A binder for this site on a MerR family transcriptional regulator from Actinomycetes has to accommodate mixed chemistry: a largely helical surface where aromatic and aliphatic side chains lie among polar groups and arginines. The binder here is a nanobody. All structures and outcomes are computed, and none has been confirmed by experiment.

Target sequence: MPDKVSTPGERSPWEDRSIPFYTIGQVSELLGLTPAALRRMEAEDVVAPERSEGGQRRYSRDEVELLRQAKELADEGITLPGVRKVLELRRQVDRLEDEIAMLREEQSETDT

Starting nanobody: QVQLQESGGGLVQAGGSLRLSCAASERSLSLYDVGWFRQAPGREREFLAQISFSGDYTYYAESVKDRTTISRDNAKNTVYLEMNNLNADDTGIYFCAARRVVIRLRGEKDEYWGQGTQVTVSS

Co-folded model of the target and the binder:
Amino acid sequence: MPDKVSTPGERSPWEDRSIPFYTIGQVSELLGLTPAALRRMEAEDVVAPERSEGGQRRYSRDEVELLRQAKELADEGITLPGVRKVLELRRQVDRLEDEIAMLREEQSETDT
Amino acid sequence: QVQLQESGGGLVQAGGSLRLSCAASERSLSLYDVGWFRQAPGREREFLAQISFSGDYTYYAESVKDRTTISRDNAKNTVYLEMNNLNADDTGIYFCAARRVVIRLRGEKDEYWGQGTQVTVSS
């Protein structure tokens, strides 16, 4: 039975991709990965989901996307340690791209 | 592309109940979270409730959680919003939105909105 959840004054999981929301069973259904495969990805530090009060793993939307990418890489034959390294590099690229965008915005502001 | 159509709006008496439907076409909602929102005259759009793609988890805005239920029927490709004990403050346009949990295709939208259905609560 679905639980009714609300948090006054805080952003909902709809508004914030980082808020834990999905269970391991939901992620398993969504991605076509067994719960055992998901636990192996956690053990290899691909994701580190939070736990609910009852000890159940809860994944954010961002973590589901990381797991989707991990599945694609593993399906190409990359080992989980290799998957983790690729995802780390992608995160670094994203950070650098954000930094470039910020520097371009600052340059635009100084041109006045 | 997902097309969403809300239905079930109209005139409702204060203290009454409504049941809105959000039916999807062209694509199954089975991989989409669905949210219900409303916009009262002169106010910004307000989040009401969200249901996960599987239906196992829901989230409700505090202001309505005691009288509101969101549910889904994936066989009918439809999500429902039930709200009881209506009052004049519930008058507005009600929208559903579907959001893809995982973005699979470059250039594809991850979020789709219905056109909305008017609910008017008379006293």
């Amino acid at each position: 039975m679905p639980d009714k959840v609300s948090t006054p004054g805080e952003r909902s999981p709809w508004e914030d991709r980082s808020i834990p929301f999905y269970t391991i069973g939901q992620v398993s259904e969504l991605l076509g990965l067994t719960p055992a495969a998901l636990r192996r990805m956690e053990a290899e530090d691909v994701v580190a989901p939070e736990r609910s009060e009852g000890g159940q793993r809860r994944y954010s939307r961002d973590e589901v996307e990381l797991l989707r990418q991990a599945k694609e890489l593993a399906d190409e034959g990359i080992t989980l340690p290799g998957v983790r390294k690729v995802l780390e590099l992608r995160r670094q690229v994203d950070r650098l791209e954000d930094e470039i965008a910020m520097l371009r915005e600052e340059q635009s502001e100084t041109d006045t | 592309q997902v097309q969403l159509q809300e239905s079930g709006g109209g005139l409702v008496q204060a203290g009454g109940s409504l049941r809105l439907s959000c039916a999807a076409s062209e694509r199954s909602l089975s991989l989409y979270d669905v949210g219900w929102f409303r916009q009262a005259p002169g106010r910004e759009r307000e989040f009401l409730a969200q249901i996960s793609f599987s239906g196992d988890y829901t989230y409700y805005a505090e202001s309505v959680k005691d009288r509101t239920t969101i549910s889904r029927d994936n066989a009918k490709n439809t999500v429902y919003l039930e709200m009881n004990n209506l009052n004049a403050d519930d008058t507005g346009i009600y929208f559903c939105a579907a959001r893809r949990v995982v973005i699979r295709l470059r250039g594809e939208k991850d979020e789709y909105w219905g056109q909305g259905t008017q609910v008017t609560v008379s006293s």

Numbering is sequential along each chain, with no antibody scheme applied. Target residues are labelled as such, and all others belong to the binder. Each trial modifies the incumbent, the best design so far.

Trial 1 makes L31E in CDR1. The starting design has no reliable pose, so the leucine's partners are unknown. In terms of predicted binding, the substitution is an improvement, and it is kept. E31 holds no consistent contact with the target, leaving the gain without a structural explanation.

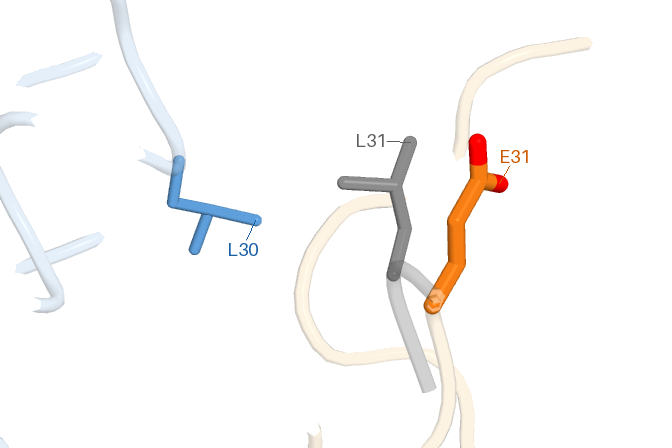
L31E near target L30, with the old side chain gray, the new one orange and target residues blue. Only one of the repeated predictions is pictured each time, with dashes for its possible hydrogen bonds; the discussion ignores those that don't recur across predictions.

Trial 2 combines Q50M and Y59L in CDR2. Q50 lies against target W14 and F21 and hydrogen-bonds to the backbone of the former, while Y59 rests on target S12 and P13. After these substitutions the binder is predicted to bind tighter, and both carry forward. M50 covers target P13, W14 and F21, L59 meets target T7, P13 and F21, and framework F47 gains target P13. Nonpolar side chains plausibly suit this ring-rich patch, although neither can be credited alone.

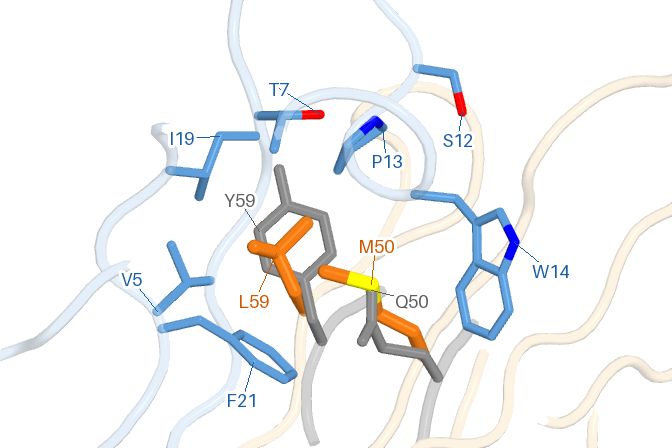
Q50M and Y59L with target T7, S12, P13, W14 and F21.

Trial 3 pairs D56L in CDR2 with V102Y in CDR3, where the old residues touch target Q26 and R68, respectively. The predicted effect is strongly detrimental, and the incumbent stays. L56 still meets target Q26, and Y102 spreads across target L30, L31 and R68. The extra contact does not rescue the pair; ring bulk or a leucine beside a polar amide may be responsible.

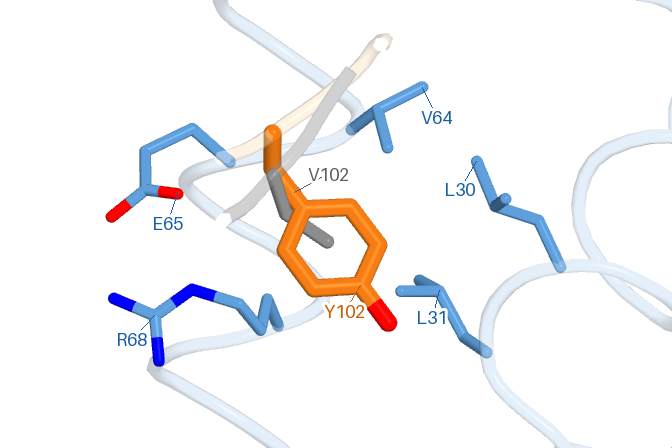
V102Y with target L30, L31 and R68.

Trial 4 tests M50Q with R99A in CDR3. M50 covers target P13, W14 and F21. R99 packs against target W14 and R61, despite sharing the latter's charge, and hydrogen-bonds to the target W14 backbone. The computed verdict is a large loss. No reliable pose remains, perhaps because two neighbours of the tryptophan change at once.

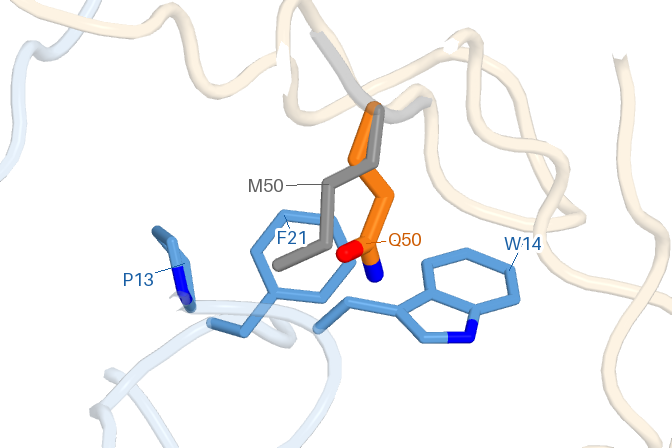
M50Q laid onto the earlier design's pose, with target P13, W14 and F21.

Trial 5 introduces F53P and Y57Q in CDR2. F53 contacts target Y22, Q26, E29 and L30, and Y57 contacts target V5, F21 and R58. Carrying both, the binder is improved in predicted binding and becomes the incumbent. P53 only grazes target Y22, Q57 lies against target F21, T23 and R58, and D33 gains target W14. Shedding two large rings, or stiffening the loop with proline, may let the binder seat better.

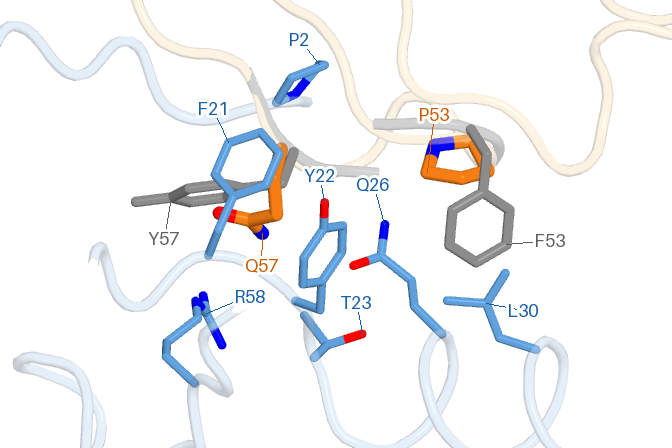
F53P and Y57Q with target F21, Y22, T23, Q26 and R58.

Trial 6 makes D56T and A98L. D56 brushes target Q26 and the target's N-terminus, and A98 in CDR3 brushes target W14. The variant is predicted to bind about as well as the incumbent and is not adopted. T56 skims target T23 and Q26, and L98 remains marginal to target W14, so these positions may be too peripheral for such changes to register.

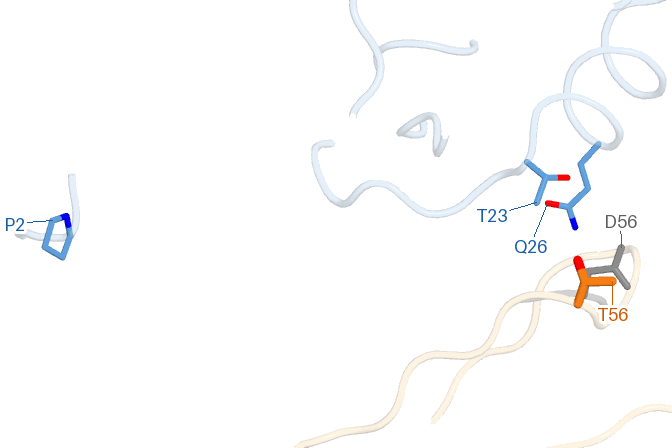
D56T with target P2, T23 and Q26.

Trial 7 combines R99N with I103D in CDR3. R99 spans target W14 and R61, while I103 makes only slight contact with target R68. In predicted binding, this is a step backward. N99 keeps its packing on the tryptophan but loses the backbone hydrogen bond and target R61, and D103 finds no lasting partner. Shorter reach at 99 may contribute.

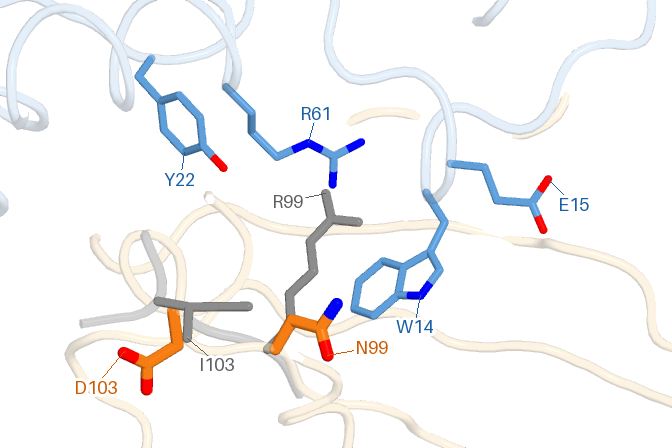
R99N and I103D, with target W14 and R61.

Trial 8 pairs S52Y in CDR2 with D56T. S52 sits against target F21 and Y22 and hydrogen-bonds to target Q26; D56 is peripheral. With both substitutions, the binder is expected to bind more loosely. Y52 leaves target F21, extends to target L30, and hydrogen-bonds to target E29 and the target Q26 backbone. T56 bonds to target Q26 as S54 loses that bond. Since D56T belonged to a neutral pair in trial 6, the bulky tyrosine is the likelier cause.

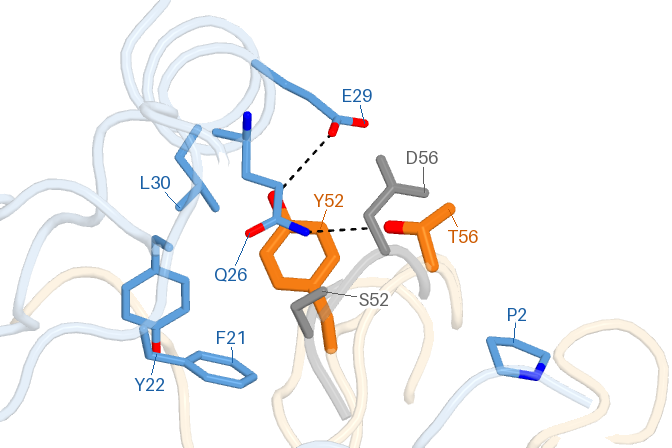
S52Y and D56T with target F21, Y22, Q26, E29 and L30.

Trial 9 makes R99Q alone, replacing the arginine that lies against target W14 and R61. The modelled effect on binding is detrimental. Q99 preserves both interactions with the tryptophan and hydrogen-bonds to target R61, but no longer packs against it, and F47 loses target P13 and W14. Relieving the like-charge pairing is apparently insufficient, and the lost packing may matter more.

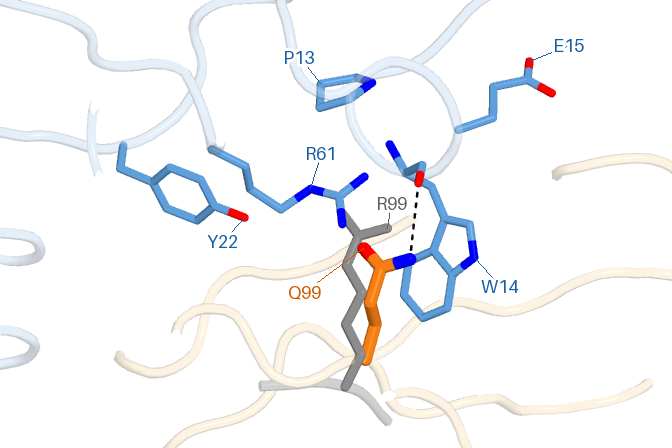
R99Q with target W14, E15 and R61.

Trial 10 tests P53M, where the proline just reaches target Y22. The predicted verdict is a loss. M53 gains target Q26 and L30, while D33 loses target W14. The earlier F53 also touched that pair, and the D33 contact appeared on its replacement, suggesting that a large residue here shifts the binder unfavorably.

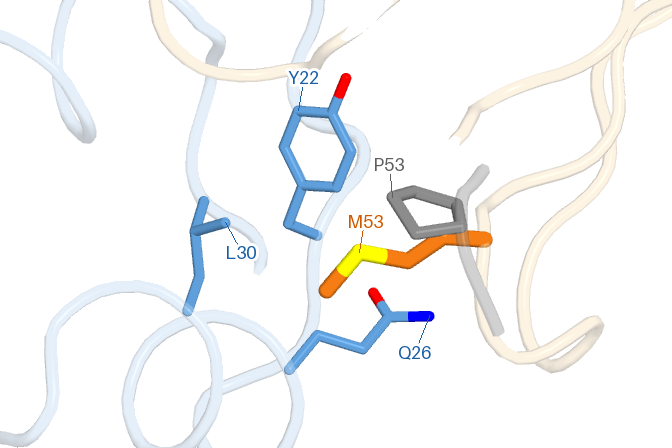
P53M with target Y22, Q26 and L30.

Trial 11 introduces D33Y in CDR1 and V101I in CDR3. D33 packs against target W14 and Y22 and hydrogen-bonds to the tyrosine; V101 nestles among target Y22, L30 and V64. Carrying these, the binder is severely impaired in predicted binding. Y33 gives up target W14 and moves its hydrogen bond to target Q26, I101 loses target V64, and S52 loses target F21 and Q26. Either enlargement could disrupt a close fit.

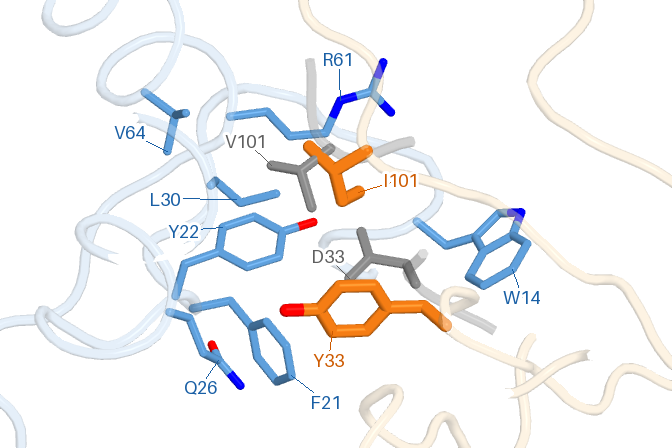
D33Y and V101I with target W14, Y22, Q26, L30 and V64.

Trial 12 makes V101L, changing only the valine that touches target Y22, L30 and V64. The variant is predicted to bind less avidly than the incumbent. Like isoleucine, leucine retains the first two partners and loses target V64, which suggests a recess sized for valine.

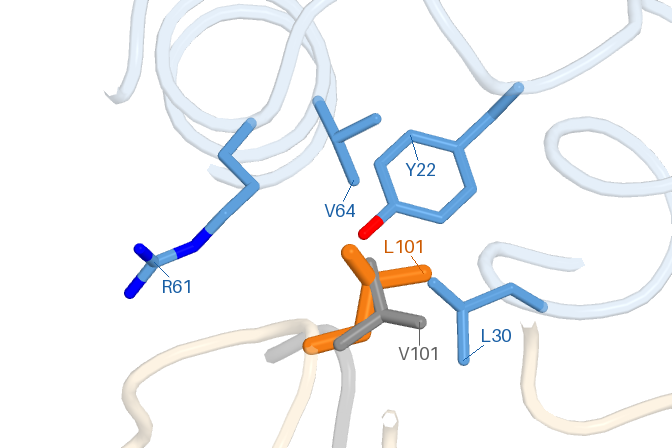
V101L with target Y22, L30 and V64.

Trial 13 combines D56T, at the interface edge near target Q26, with R99E, at the contact with target W14 and R61. For predicted binding, this is a large step backward. The model finds no dependable pose. Although a glutamate might seem to complement target R61, it would also sit near binder D33 and target E15, and these acids may disfavor it.

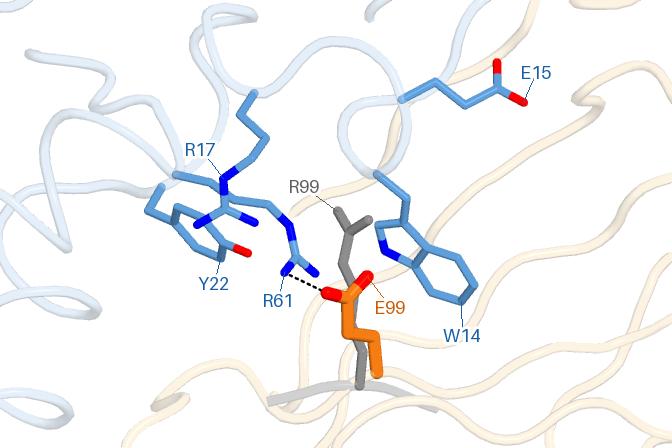
R99E with target W14, E15, R17 and R61.

Trial 14 pairs D56E with R99A, again altering a residue that skims target Q26 and one that spans target W14 and R61. The binder is then expected to bind far more loosely. E56 has no stable contact, and A99 touches only the tryptophan. D33 forms a salt bridge with target R61, which does not offset the pair's cost.

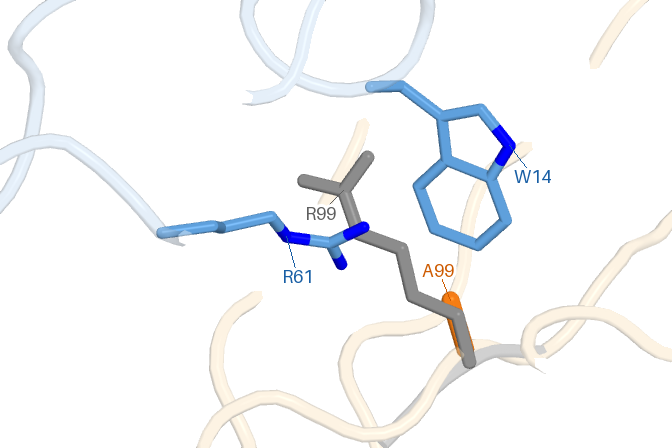
R99A with target W14 and R61, the old binder laid onto the new pose.

Trial 15 makes L59Y with R99A. L59 contacts target V5, T7, P13 and I19, and R99 contacts target W14 and R61. The predicted effect is neutral, and the incumbent stays. Y59 rests on target S12 and P13 and hydrogen-bonds to the target R11 backbone, while A99 and D33 behave as in trial 14. Arginine at 99 is therefore dispensable in some settings. Either Y59 compensates here or D56E drove the previous loss.

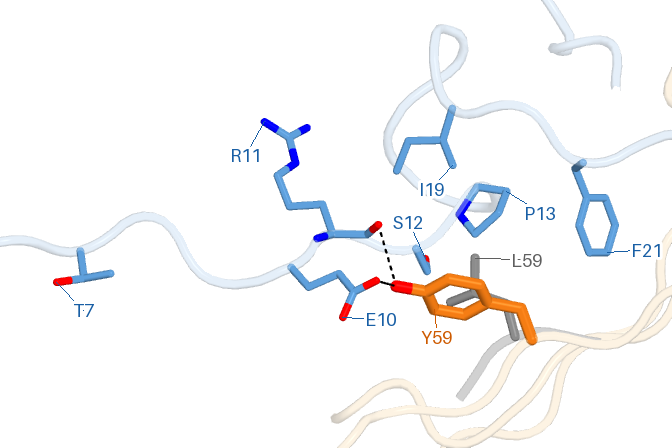
L59Y with target T7, R11, S12, P13 and I19.

Trial 16 tests S52Y and R99L, replacing the serine beside target F21, Y22 and Q26 and the arginine beside target W14 and R61. The computed verdict is a large loss. No credible pose emerges. Tyrosine at 52 also featured in the loss of trial 8, so leucine's share is unclear.

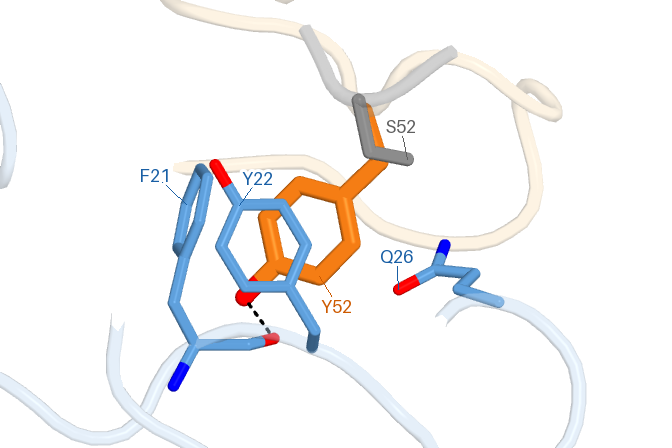
S52Y with target F21, Y22 and Q26.

Trial 17 introduces S54A in CDR2 and R99S. S54 hydrogen-bonds to target Q26, and R99 lies against target W14 and R61. With this pair, predicted binding is greatly impaired. A54 loses steady contact. S99 touches target W14 and hydrogen-bonds to target R61, which also forms a salt bridge with D33. These new bonds apparently cannot replace the lost hydroxyl at 54 and the long chain at 99.

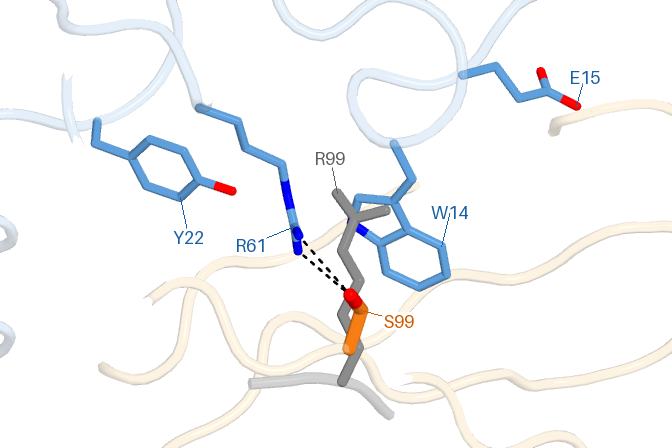
R99S with target W14, Y22 and R61.

Trial 18 makes R100L in CDR3, where the old residue has a backbone hydrogen bond with target R61. The variant is predicted to bind more avidly and becomes the incumbent. L100 has no persistent target contact, but V102 gains target L31. The benefit may be indirect, through loop shape or less positive charge near the target's arginines.

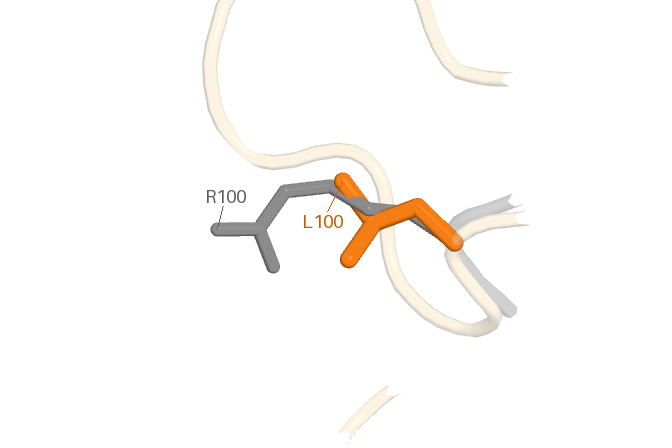
R100L, with no target residue close enough to be drawn.

Trial 19 makes R99M, replacing the arginine that packs against target W14 and R61 and bonds to the tryptophan's backbone. In predicted binding, this is neither a gain nor a loss, and R99 stays. M99 lacks the hydrogen bond but packs against both residues, and D33 again pairs with target R61. A long, unbranched chain may thus matter more than positive charge, at least alongside L100.

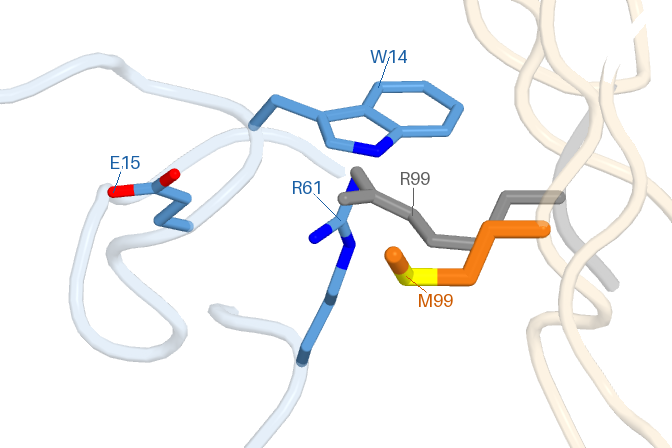
R99M with target W14, E15 and R61.

The best design is that of trial 18, carrying L31E, Q50M, F53P, Y57Q, Y59L and R100L. It has a confidently modelled interface and is predicted to bind far better than the start.

Final nanobody: QVQLQESGGGLVQAGGSLRLSCAASERSLSEYDVGWFRQAPGREREFLAMISPSGDQTLYAESVKDRTTISRDNAKNTVYLEMNNLNADDTGIYFCAARLVVIRLRGEKDEYWGQGTQVTVSS

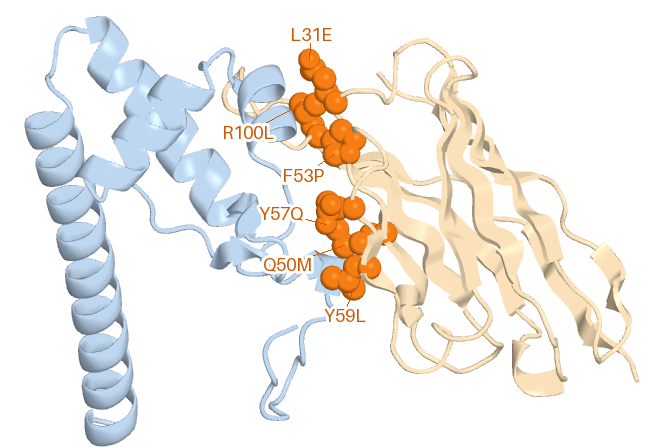
The final complex, with the target pale blue, the binder pale orange and side chains that differ from the start as orange spheres.

The predictions favor a binder that surrounds target W14 and the neighbouring target P13, F21 and Y22 with closely fitted side chains. F37, F47, M50, L59 and A97 supply nonpolar packing, and D33 touches the tryptophan while hydrogen-bonding to the tyrosine. Position 99 does best with a long arginine or methionine against target W14 and R61; other residues there accompany losses, except alanine paired with Y59.

In CDR2, the models favor small residues at 52 and 53, with S54 bonding to target Q26 and Q57 to target R58. In CDR3, they favor valine at 101 against target Y22 and L30, retain valine at 102 against target L31 and R68, and prefer leucine to arginine at 100. E31, which touches target L30 in the final model, is preferred to leucine. Larger residues at 53 and 101 are best avoided and, on the weaker evidence of paired substitutions, so are tyrosines at 33, 52 and 102 and glutamate at 99. Added contacts alone are a poor guide to predicted affinity at this site.